Editing a two-helix minibinder against a bacterial carbonic anhydrase

The starting design was a 66-residue minibinder with two helices, modelled against carbonic anhydrase from a Clostridiaceae bacterium. The binding effects described here, like the structures behind them, are computed predictions and were not measured in any experiment.

Target sequence: MDLSTRLKRFKETEYDINREKYDKIVASQNPHTLFITCSDSRIDVEKILQADPGEIFHIRNIANIVPREKEPDNHPSVISAIEYAVKVLGVENIVVCGHSNCGGCAAMMHVQDYETKLPYTSEWIRQSILIRDCVKEKYSELSEAEQLEKLEKLNMVQQLDNLMTYDFVAEKVNAGTLKLLGLYFDISTGVVSEYVFDEEMDDLVKEIIKRREKQFQTEATT

Starting binder: MSRAKRASIAGLKYMLKRLRDWLNEYYSDTRRRIKDEEARRELERRYRESLRFLAERAATVARFER

Folding the sequences together gives this model.
Amino acid sequence: MDLSTRLKRFKETEYDINREKYDKIVASQNPHTLFITCSDSRIDVEKILQADPGEIFHIRNIANIVPREKEPDNHPSVISAIEYAVKVLGVENIVVCGHSNCGGCAAMMHVQDYETKLPYTSEWIRQSILIRDCVKEKYSELSEAEQLEKLEKLNMVQQLDNLMTYDFVAEKVNAGTLKLLGLYFDISTGVVSEYVFDEEMDDLVKEIIKRREKQFQTEATT
Amino acid sequence: MSRAKRASIAGLKYMLKRLRDWLNEYYSDTRRRIKDEEARRELERRYRESLRFLAERAATVARFER
């Protein structure tokens, strides 16, 4: 089916049939949630959330990454979307949703193979290399598929911590007017679960905390 | 202290808070489900170890602010 036919079908079978949903959003948007997920084509956010048009503000990128606060102009596309959602739209939730079989996390596992062929992707996923290192070191005895699953979940969790490096996010979270949530979508089962610590992930989170402390001490002495 | 360093400290504090909140919930839920006394003692031992870890990290992060 070509593009023009798809657009006509949308108008006739979705828009015109569901005018009440679309009439509500003609003049403005009022989303309750900023949803941050991977660009992976298998993730359909509105279907997963059973959301109507206008409910969700979106960020989609490779491996569902939130850059840590450094300078506002390093990653303006991502940072501006977070800022707008929080300051202008007043979203009540920010959700970071990771997923199984993530190509971006798989690329992290083998980043040296991608540095020449995919320089922009490699630079982007390097933001989570500390996390990848922890997984490979801690679980060297596990299969690559098992390591990848741990990385997908741990990477997603770390994006919640990265959100808190922005003053305008932290202020509202601490005031109780903004909630941060971490979700994991298992593509093979359709199950979406909230992150829950287990014994193995607890050890990884502890290791990441120690490494970030060391980074802070090194930077503070220079 | 620079803005980047304040942001790093804020991130660390949030990681510690989130880990503590989830750990307390996990321990409470799991303890209610476990009937075996030896398994309950092991759960309690691991819980106390994790709380000690968090207290030590919180003290370290507080030192970063001084």

The binder's first helix lay across a mostly helical surface of the target. Binder Y14 rested on target L160, D161, M164 and L180, while binder L12, M15 and L16 gathered around target I209. Binder L19 and W22 met target F197. From the second helix, F53 lay against target K206 and K210, and F64 against target E213, F216 and Q217. Binder R3, R46 and R57 formed salt bridges with target E69, E199 and E213, respectively.

Each mutant was made from the best design so far, the incumbent, and compared with it. All edits were to the binder, and every residue below numbered above 66 belongs to the target.

1. D21F in the first helix and F64M near the end of the second were together predicted to be advantageous. Position 21 had no lasting contact with the target as either aspartate or phenylalanine. The flexible M64 stayed on target F216 but gave up the old ring's contacts with E213 and Q217, and elsewhere binder Y26 settled against target E199. These changes offered no clear explanation, and neither edit could be credited alone. This mutant became the incumbent.

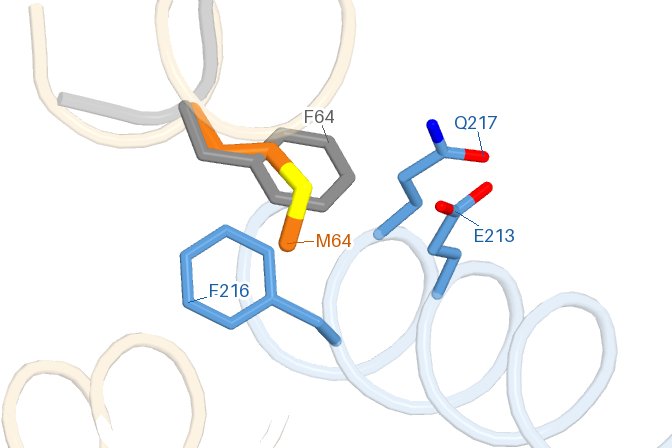
F64M beside target E213, F216 and Q217, with the old side chain in gray, the new one in orange and target residues in blue. The close-ups each come from a single predicted structure, whose polar contacts are dashed; only those that persist from model to model count as bonds in the text.

2. V61A, in the second helix, was predicted to be damaging. The valine had only grazed target E213, yet with alanine the binder could not be placed confidently on the target. So faint a contact hardly accounted for that, though valine's bulk may have helped support the binder's own structure. V61 stayed.

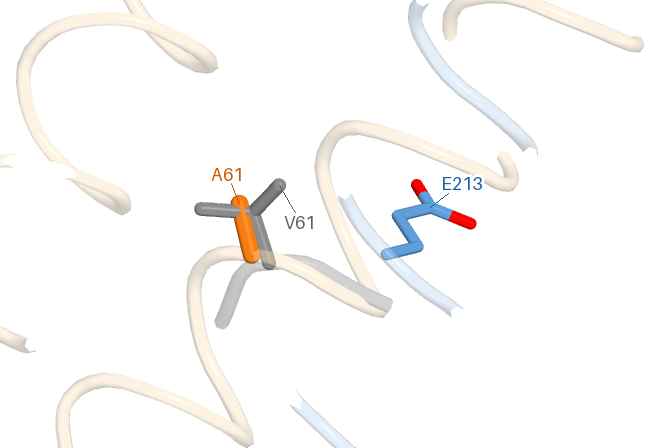
V61A shown with target E213.

3. The prediction for A7P, early in the first helix, was that it would be severely damaging. A7 had rested against target T165, and the mutant had no reliable binding pose. Proline lacks the backbone NH that helical hydrogen bonding needs, so it probably distorted this stretch. The edit was dropped.

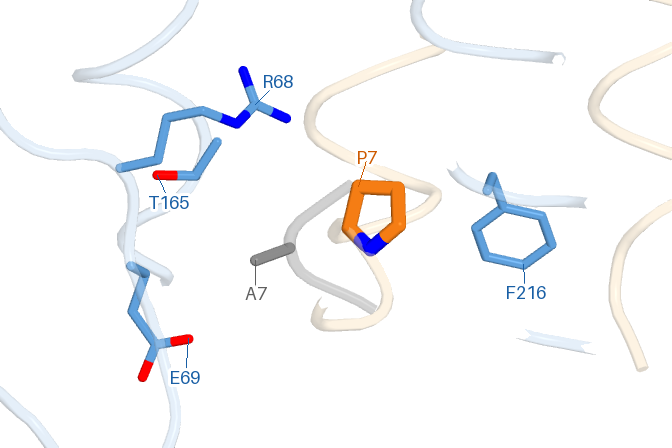
A7P overlaid on the earlier design's pose, near target R68, E69, T165 and F216.

4. Combining F53D and V61H in the second helix was predicted to be highly damaging. F53 had lain along target K206 and K210, V61 had brushed E213, and the mutant's placement was uncertain. Aspartate might seem a natural partner for lysines, but their long hydrocarbon stems also make a good surface for an aromatic ring. Losing that ring could have mattered, as could the histidine. Neither edit was kept.

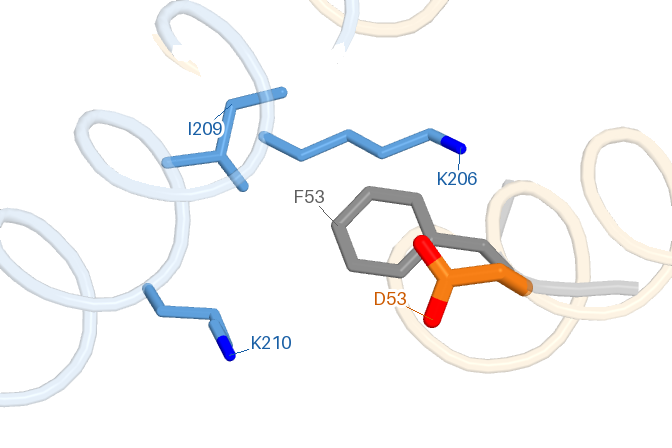
F53D overlaid on the earlier design's pose, with target K206, I209 and K210.

5. S8P and R18F, both in the first helix, made a pair predicted to be severely damaging. S8 had sat against target F216, and R18 had formed a salt bridge with target D161. No dependable pose emerged. A proline within the helix and the loss of a charge pair were both plausible causes, and the incumbent stood.

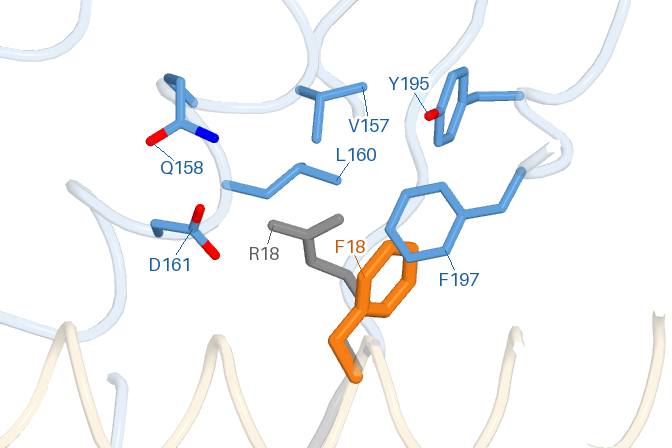
R18F overlaid on the earlier design's pose, among target residues including L160, D161, Y195 and F197.

6. A7G was predicted to be advantageous. Where alanine had pressed on target T165, glycine only skimmed M164 and T165, and the neighbouring binder R6 gained a salt bridge with target D167. Glycine usually costs a helix some stability, but here removing the methyl group may have let the helix settle so that R6 could reach its partner. G7 was carried forward.

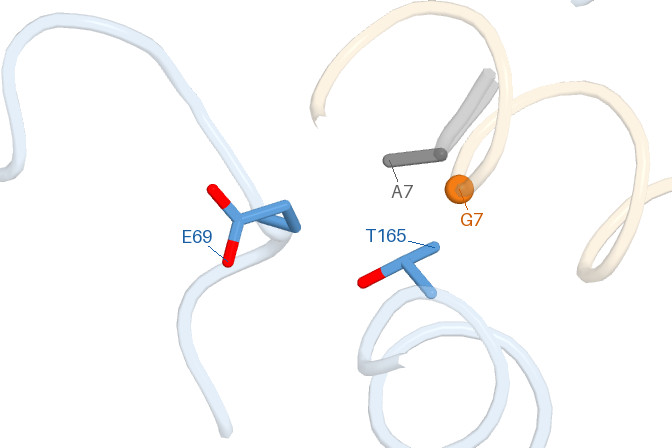
A7G next to target E69 and T165.

7. The mutant carrying R3K in the first helix and F53R in the second was predicted to be very damaging. R3 had paired with target E69 and E71, and F53 had covered K206, I209 and K210. The new complex could not be modelled with confidence. Lysine preserved the charge at position 3 but not arginine's broad hydrogen-bonding tip, while R53 would have brought positive charge to a lysine-rich patch. Either could have contributed, and both were discarded.

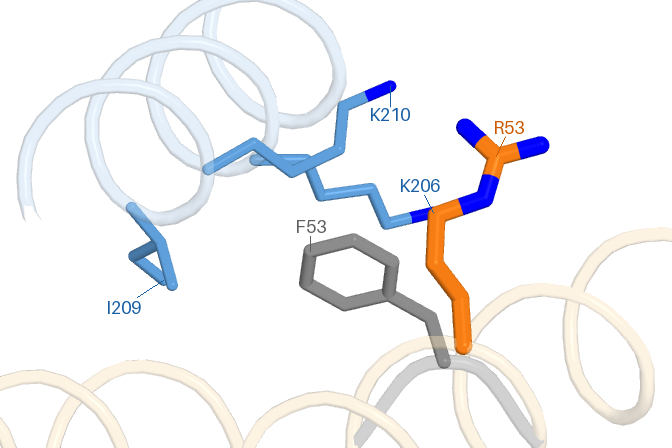
F53R overlaid on the earlier design's pose, facing target K206, I209 and K210.

8. Near the binder's N-terminus, A4K was predicted to be damaging. Alanine had made only glancing contact with the target loop of E69, K70 and E71. Lysine lay against K70 and formed a salt bridge with target E219, so the contacts looked richer and did not explain the result. An exposed salt bridge often earns little, because both partners must give up water. A4 was retained.

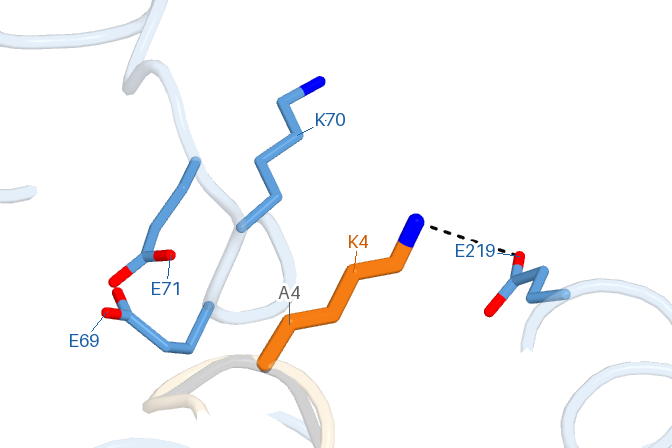
A4K with target E69, K70, E71 and E219.

9. Y26R, toward the far end of the first helix, was predicted to be advantageous. Tyrosine had leaned on target F197 and hydrogen-bonded to E199. Arginine lay against F197 and D198, donated a hydrogen bond to the F197 backbone and formed a salt bridge with D202. A long, positive side chain seemed well matched to this acidic corner, and R26 joined the incumbent.

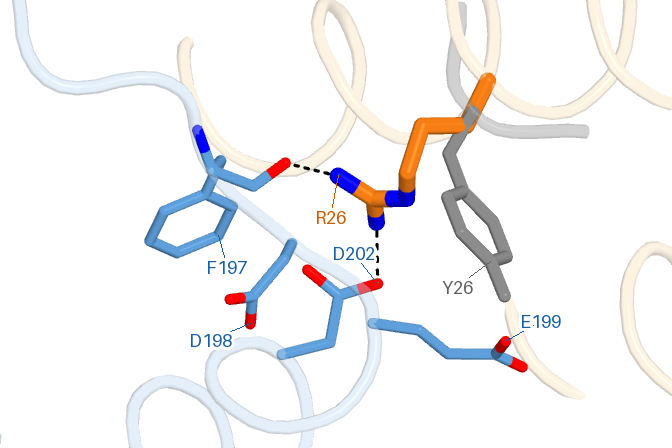
Y26R beside target F197, D198, E199 and D202.

10. Together, A4L in the first helix and R46S in the second were predicted to be severely damaging. Leucine touched target K70, as alanine did in the incumbent, but serine lost R46's salt bridge with E199 and found no stable replacement. Binder R3 also let go of E71, and Y14 of D161. New contacts from binder K5 to A220 and M64 to E213 apparently did not compensate. The broken salt bridges were likely contributors, though the edits could not be separated. Both were dropped.

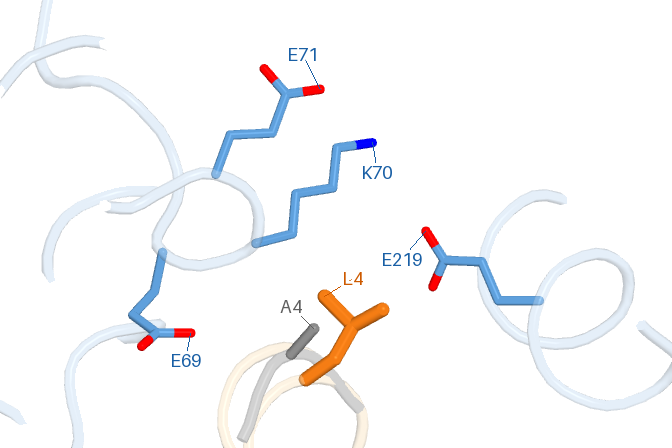
A4L near target E69, K70, E71 and E219.

11. On its own, R18Y was predicted to be highly damaging. It removed the first helix's salt bridge with target D161 and left the binder without a trustworthy pose. Together with the earlier mutant containing R18F, this suggested that an uncharged ring could not stand in for arginine opposite that aspartate. R18 remained.

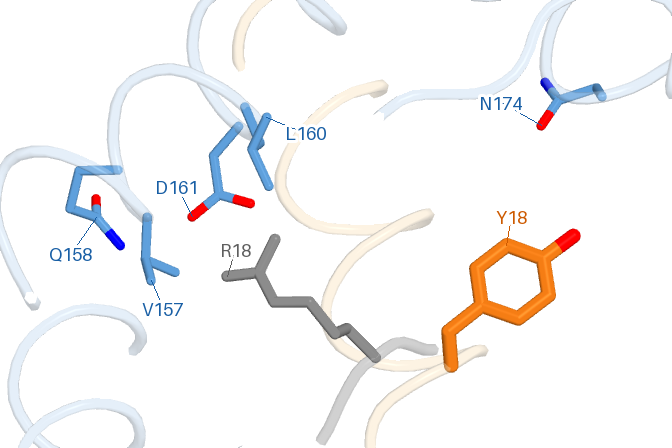
R18Y overlaid on the earlier design's pose, near target V157, Q158, L160 and D161.

12. L19F, in the first helix, was predicted to be advantageous. Leucine had contacted target F197 and D202, whereas phenylalanine lay on D202, V205 and K206. Binder R26 also picked up a contact with E199. The larger ring probably filled the space along the target helix more fully, covering the valine and the lysine's stem. This mutant took over as incumbent.

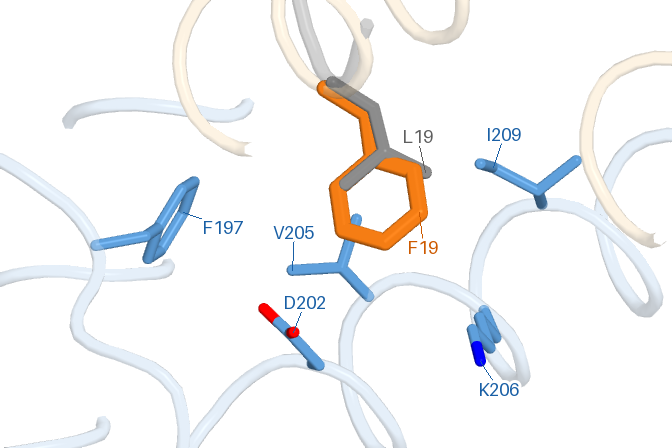
L19F among target F197, D202, V205, K206 and I209.

13. Y14V, midway along the first helix, was predicted to be severely damaging. Tyrosine had spread over target L160, D161, M164 and L180, but valine merely brushed T165. The effects travelled: binder R6 lost its salt bridge with D167, R3 and R26 lost packing contacts, and R46 ended up near the like-charged K206, although M64 gained Q217. Valine was evidently too short for this largely hydrophobic patch, and Y14 was kept.

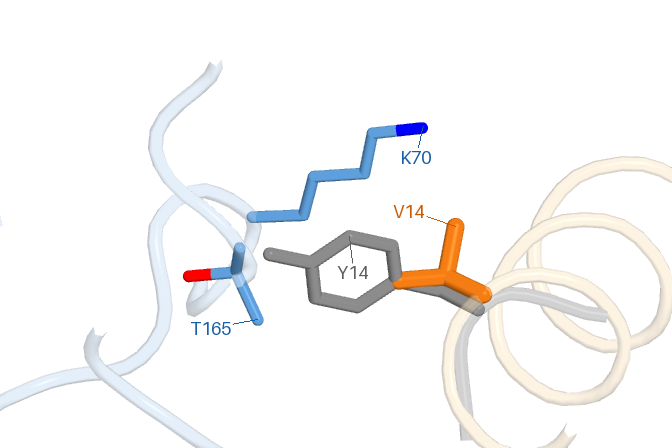
Y14V with the old binder overlaid on the new pose, showing target K70 and T165.

14. Pairing A4D with R46Y was predicted to be very damaging. Position 4 went from touching target K70 to holding a negative charge near E69 and E219. At position 46, the salt bridge with E199 gave way to packing and a hydrogen bond with D202. Binder S8 gained a hydrogen bond to R68 and M64 reached Q217, while R3 stopped packing against E71. Repulsion and the lost charge pair may both have counted, and the incumbent was unchanged.

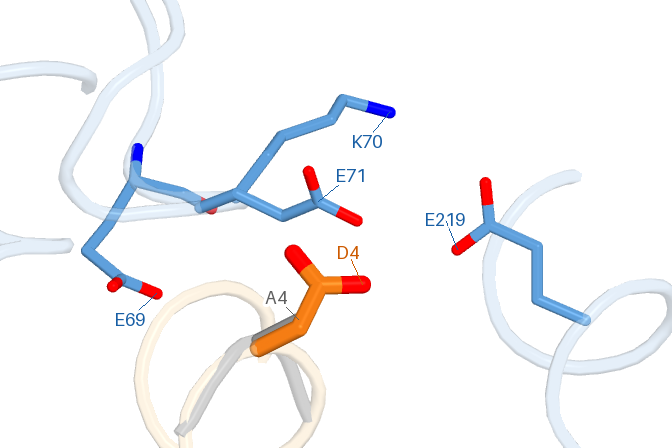
A4D beside target E69, K70, E71 and E219.

15. G11S and L23I, both in the first helix, were jointly predicted to be advantageous. Glycine had scarcely reached target D161, M164 and T165, whereas serine hydrogen-bonded to the D161 backbone and nestled against M164. Position 23 only grazed D202 before and after. Binder S8 also gained a hydrogen bond to R68, and M15 a contact with R212. Serine made the more visible change, but it was never tried alone. Both edits were adopted.

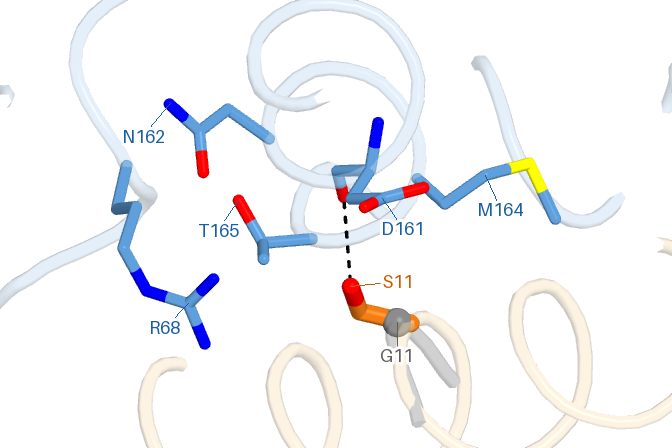
G11S with target R68, D161, N162, M164 and T165.

16. S11N in the first helix with R57Y in the second was predicted to be severely damaging. S11 had fitted against target D161 and M164, while R57 had lain on I209 and formed a salt bridge with E213. The mutant yielded no convincing pose. Asparagine may have crowded a tight site, and tyrosine could not supply arginine's charge. Neither was retained.

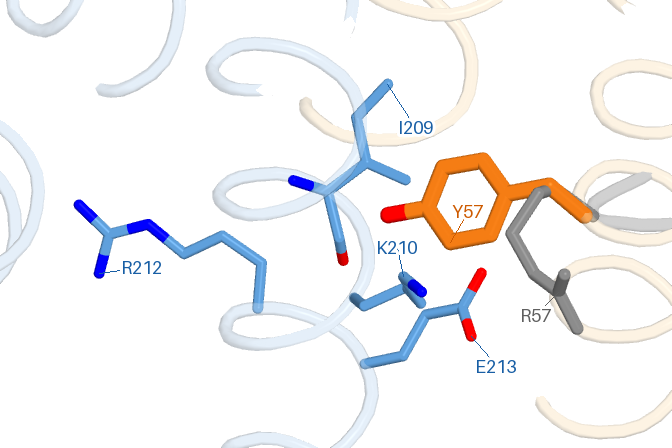
R57Y overlaid on the earlier design's pose, with target I209, K210, R212 and E213.

17. F53V alone was predicted to be highly damaging. Phenylalanine had spanned target K206, I209 and K210, but valine reached only K206. Binder F19 gained a contact with F197, while K5 lost A220, S8 lost R68 and M15 lost R212. Since valine is also nonpolar, the ring's size and shape appeared to matter, consistent with the mutants containing F53D and F53R. F53 stayed in place.

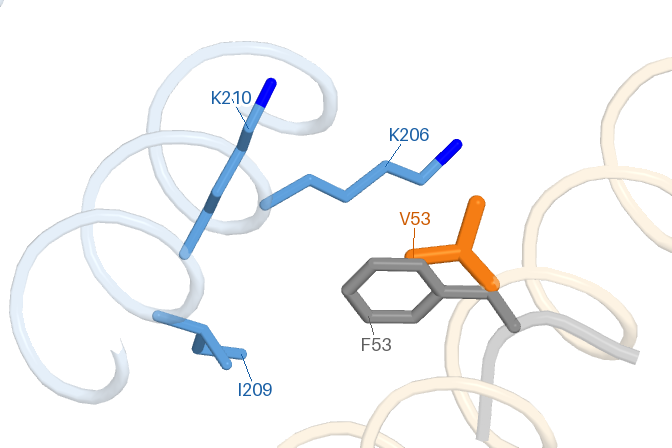
F53V facing target K206, I209 and K210.

18. The first-helix combination of G7S and R26K was predicted to be damaging. Unlike glycine, S7 packed against target T165 and hydrogen-bonded to its backbone. K26 kept the salt bridge with D202 but lost arginine's hydrogen bond to the F197 backbone and its contact with E199. Binder S8 also parted from R68, and R18 from F197. Charge alone may have been insufficient at position 26, or position 7 may have had little room for a side chain. Neither edit was carried forward.

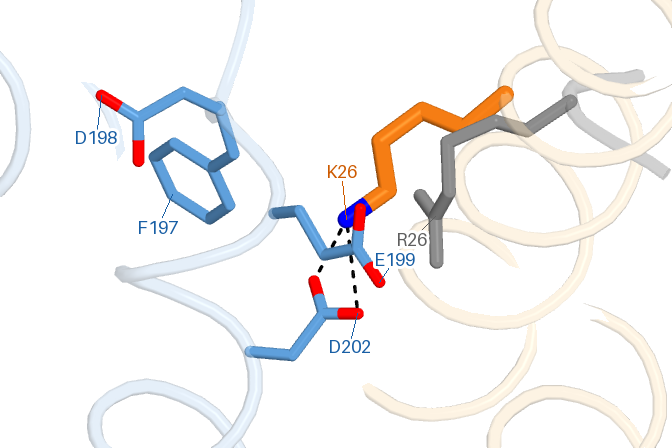
R26K beside target F197, D198, E199 and D202.

The best design overall was mutant 15, which carried A7G, G11S, L19F, D21F, L23I, Y26R and F64M. Its interface was modelled with confidence, and it was predicted to be a large improvement on the start.

Final binder: MSRAKRGSIASLKYMLKRFRFWINERYSDTRRRIKDEEARRELERRYRESLRFLAERAATVARMER

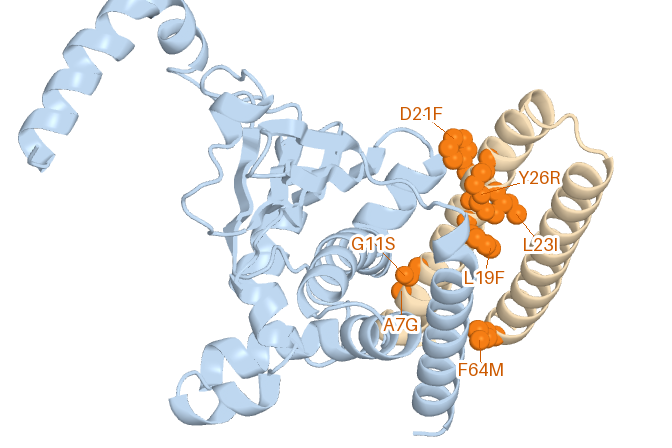
The whole final complex, with the target in pale blue, the binder in pale orange and side chains that differ from the start as orange spheres.

Against this target, the predictions favored large aromatic side chains on the nonpolar patches: binder Y14 over target L160, M164 and L180, F19 over V205 and K206, and F53 over K206, I209 and K210. Binder L12, M15, L16 and W22 supplied further packing, though they were never varied.

Opposite the target's acidic residues, the predictions favored arginine. The clearest cases were binder R18 with target D161, and R26 with D202 and the F197 backbone. Keeping R3 by target E69 and E71, R46 by E199 and R57 by E213 also looked sensible, but those were changed only alongside other edits.

Small residues were favored early in the first helix: alanine at binder position 4, glycine at 7 and, less certainly, serine at 11. The things to avoid were proline in that stretch, shrinking Y14, F53 or V61, replacing R18 with a ring and, probably, placing negative charge near target E69 and E219. An added salt bridge or hydrogen bond was not by itself enough to improve predicted binding.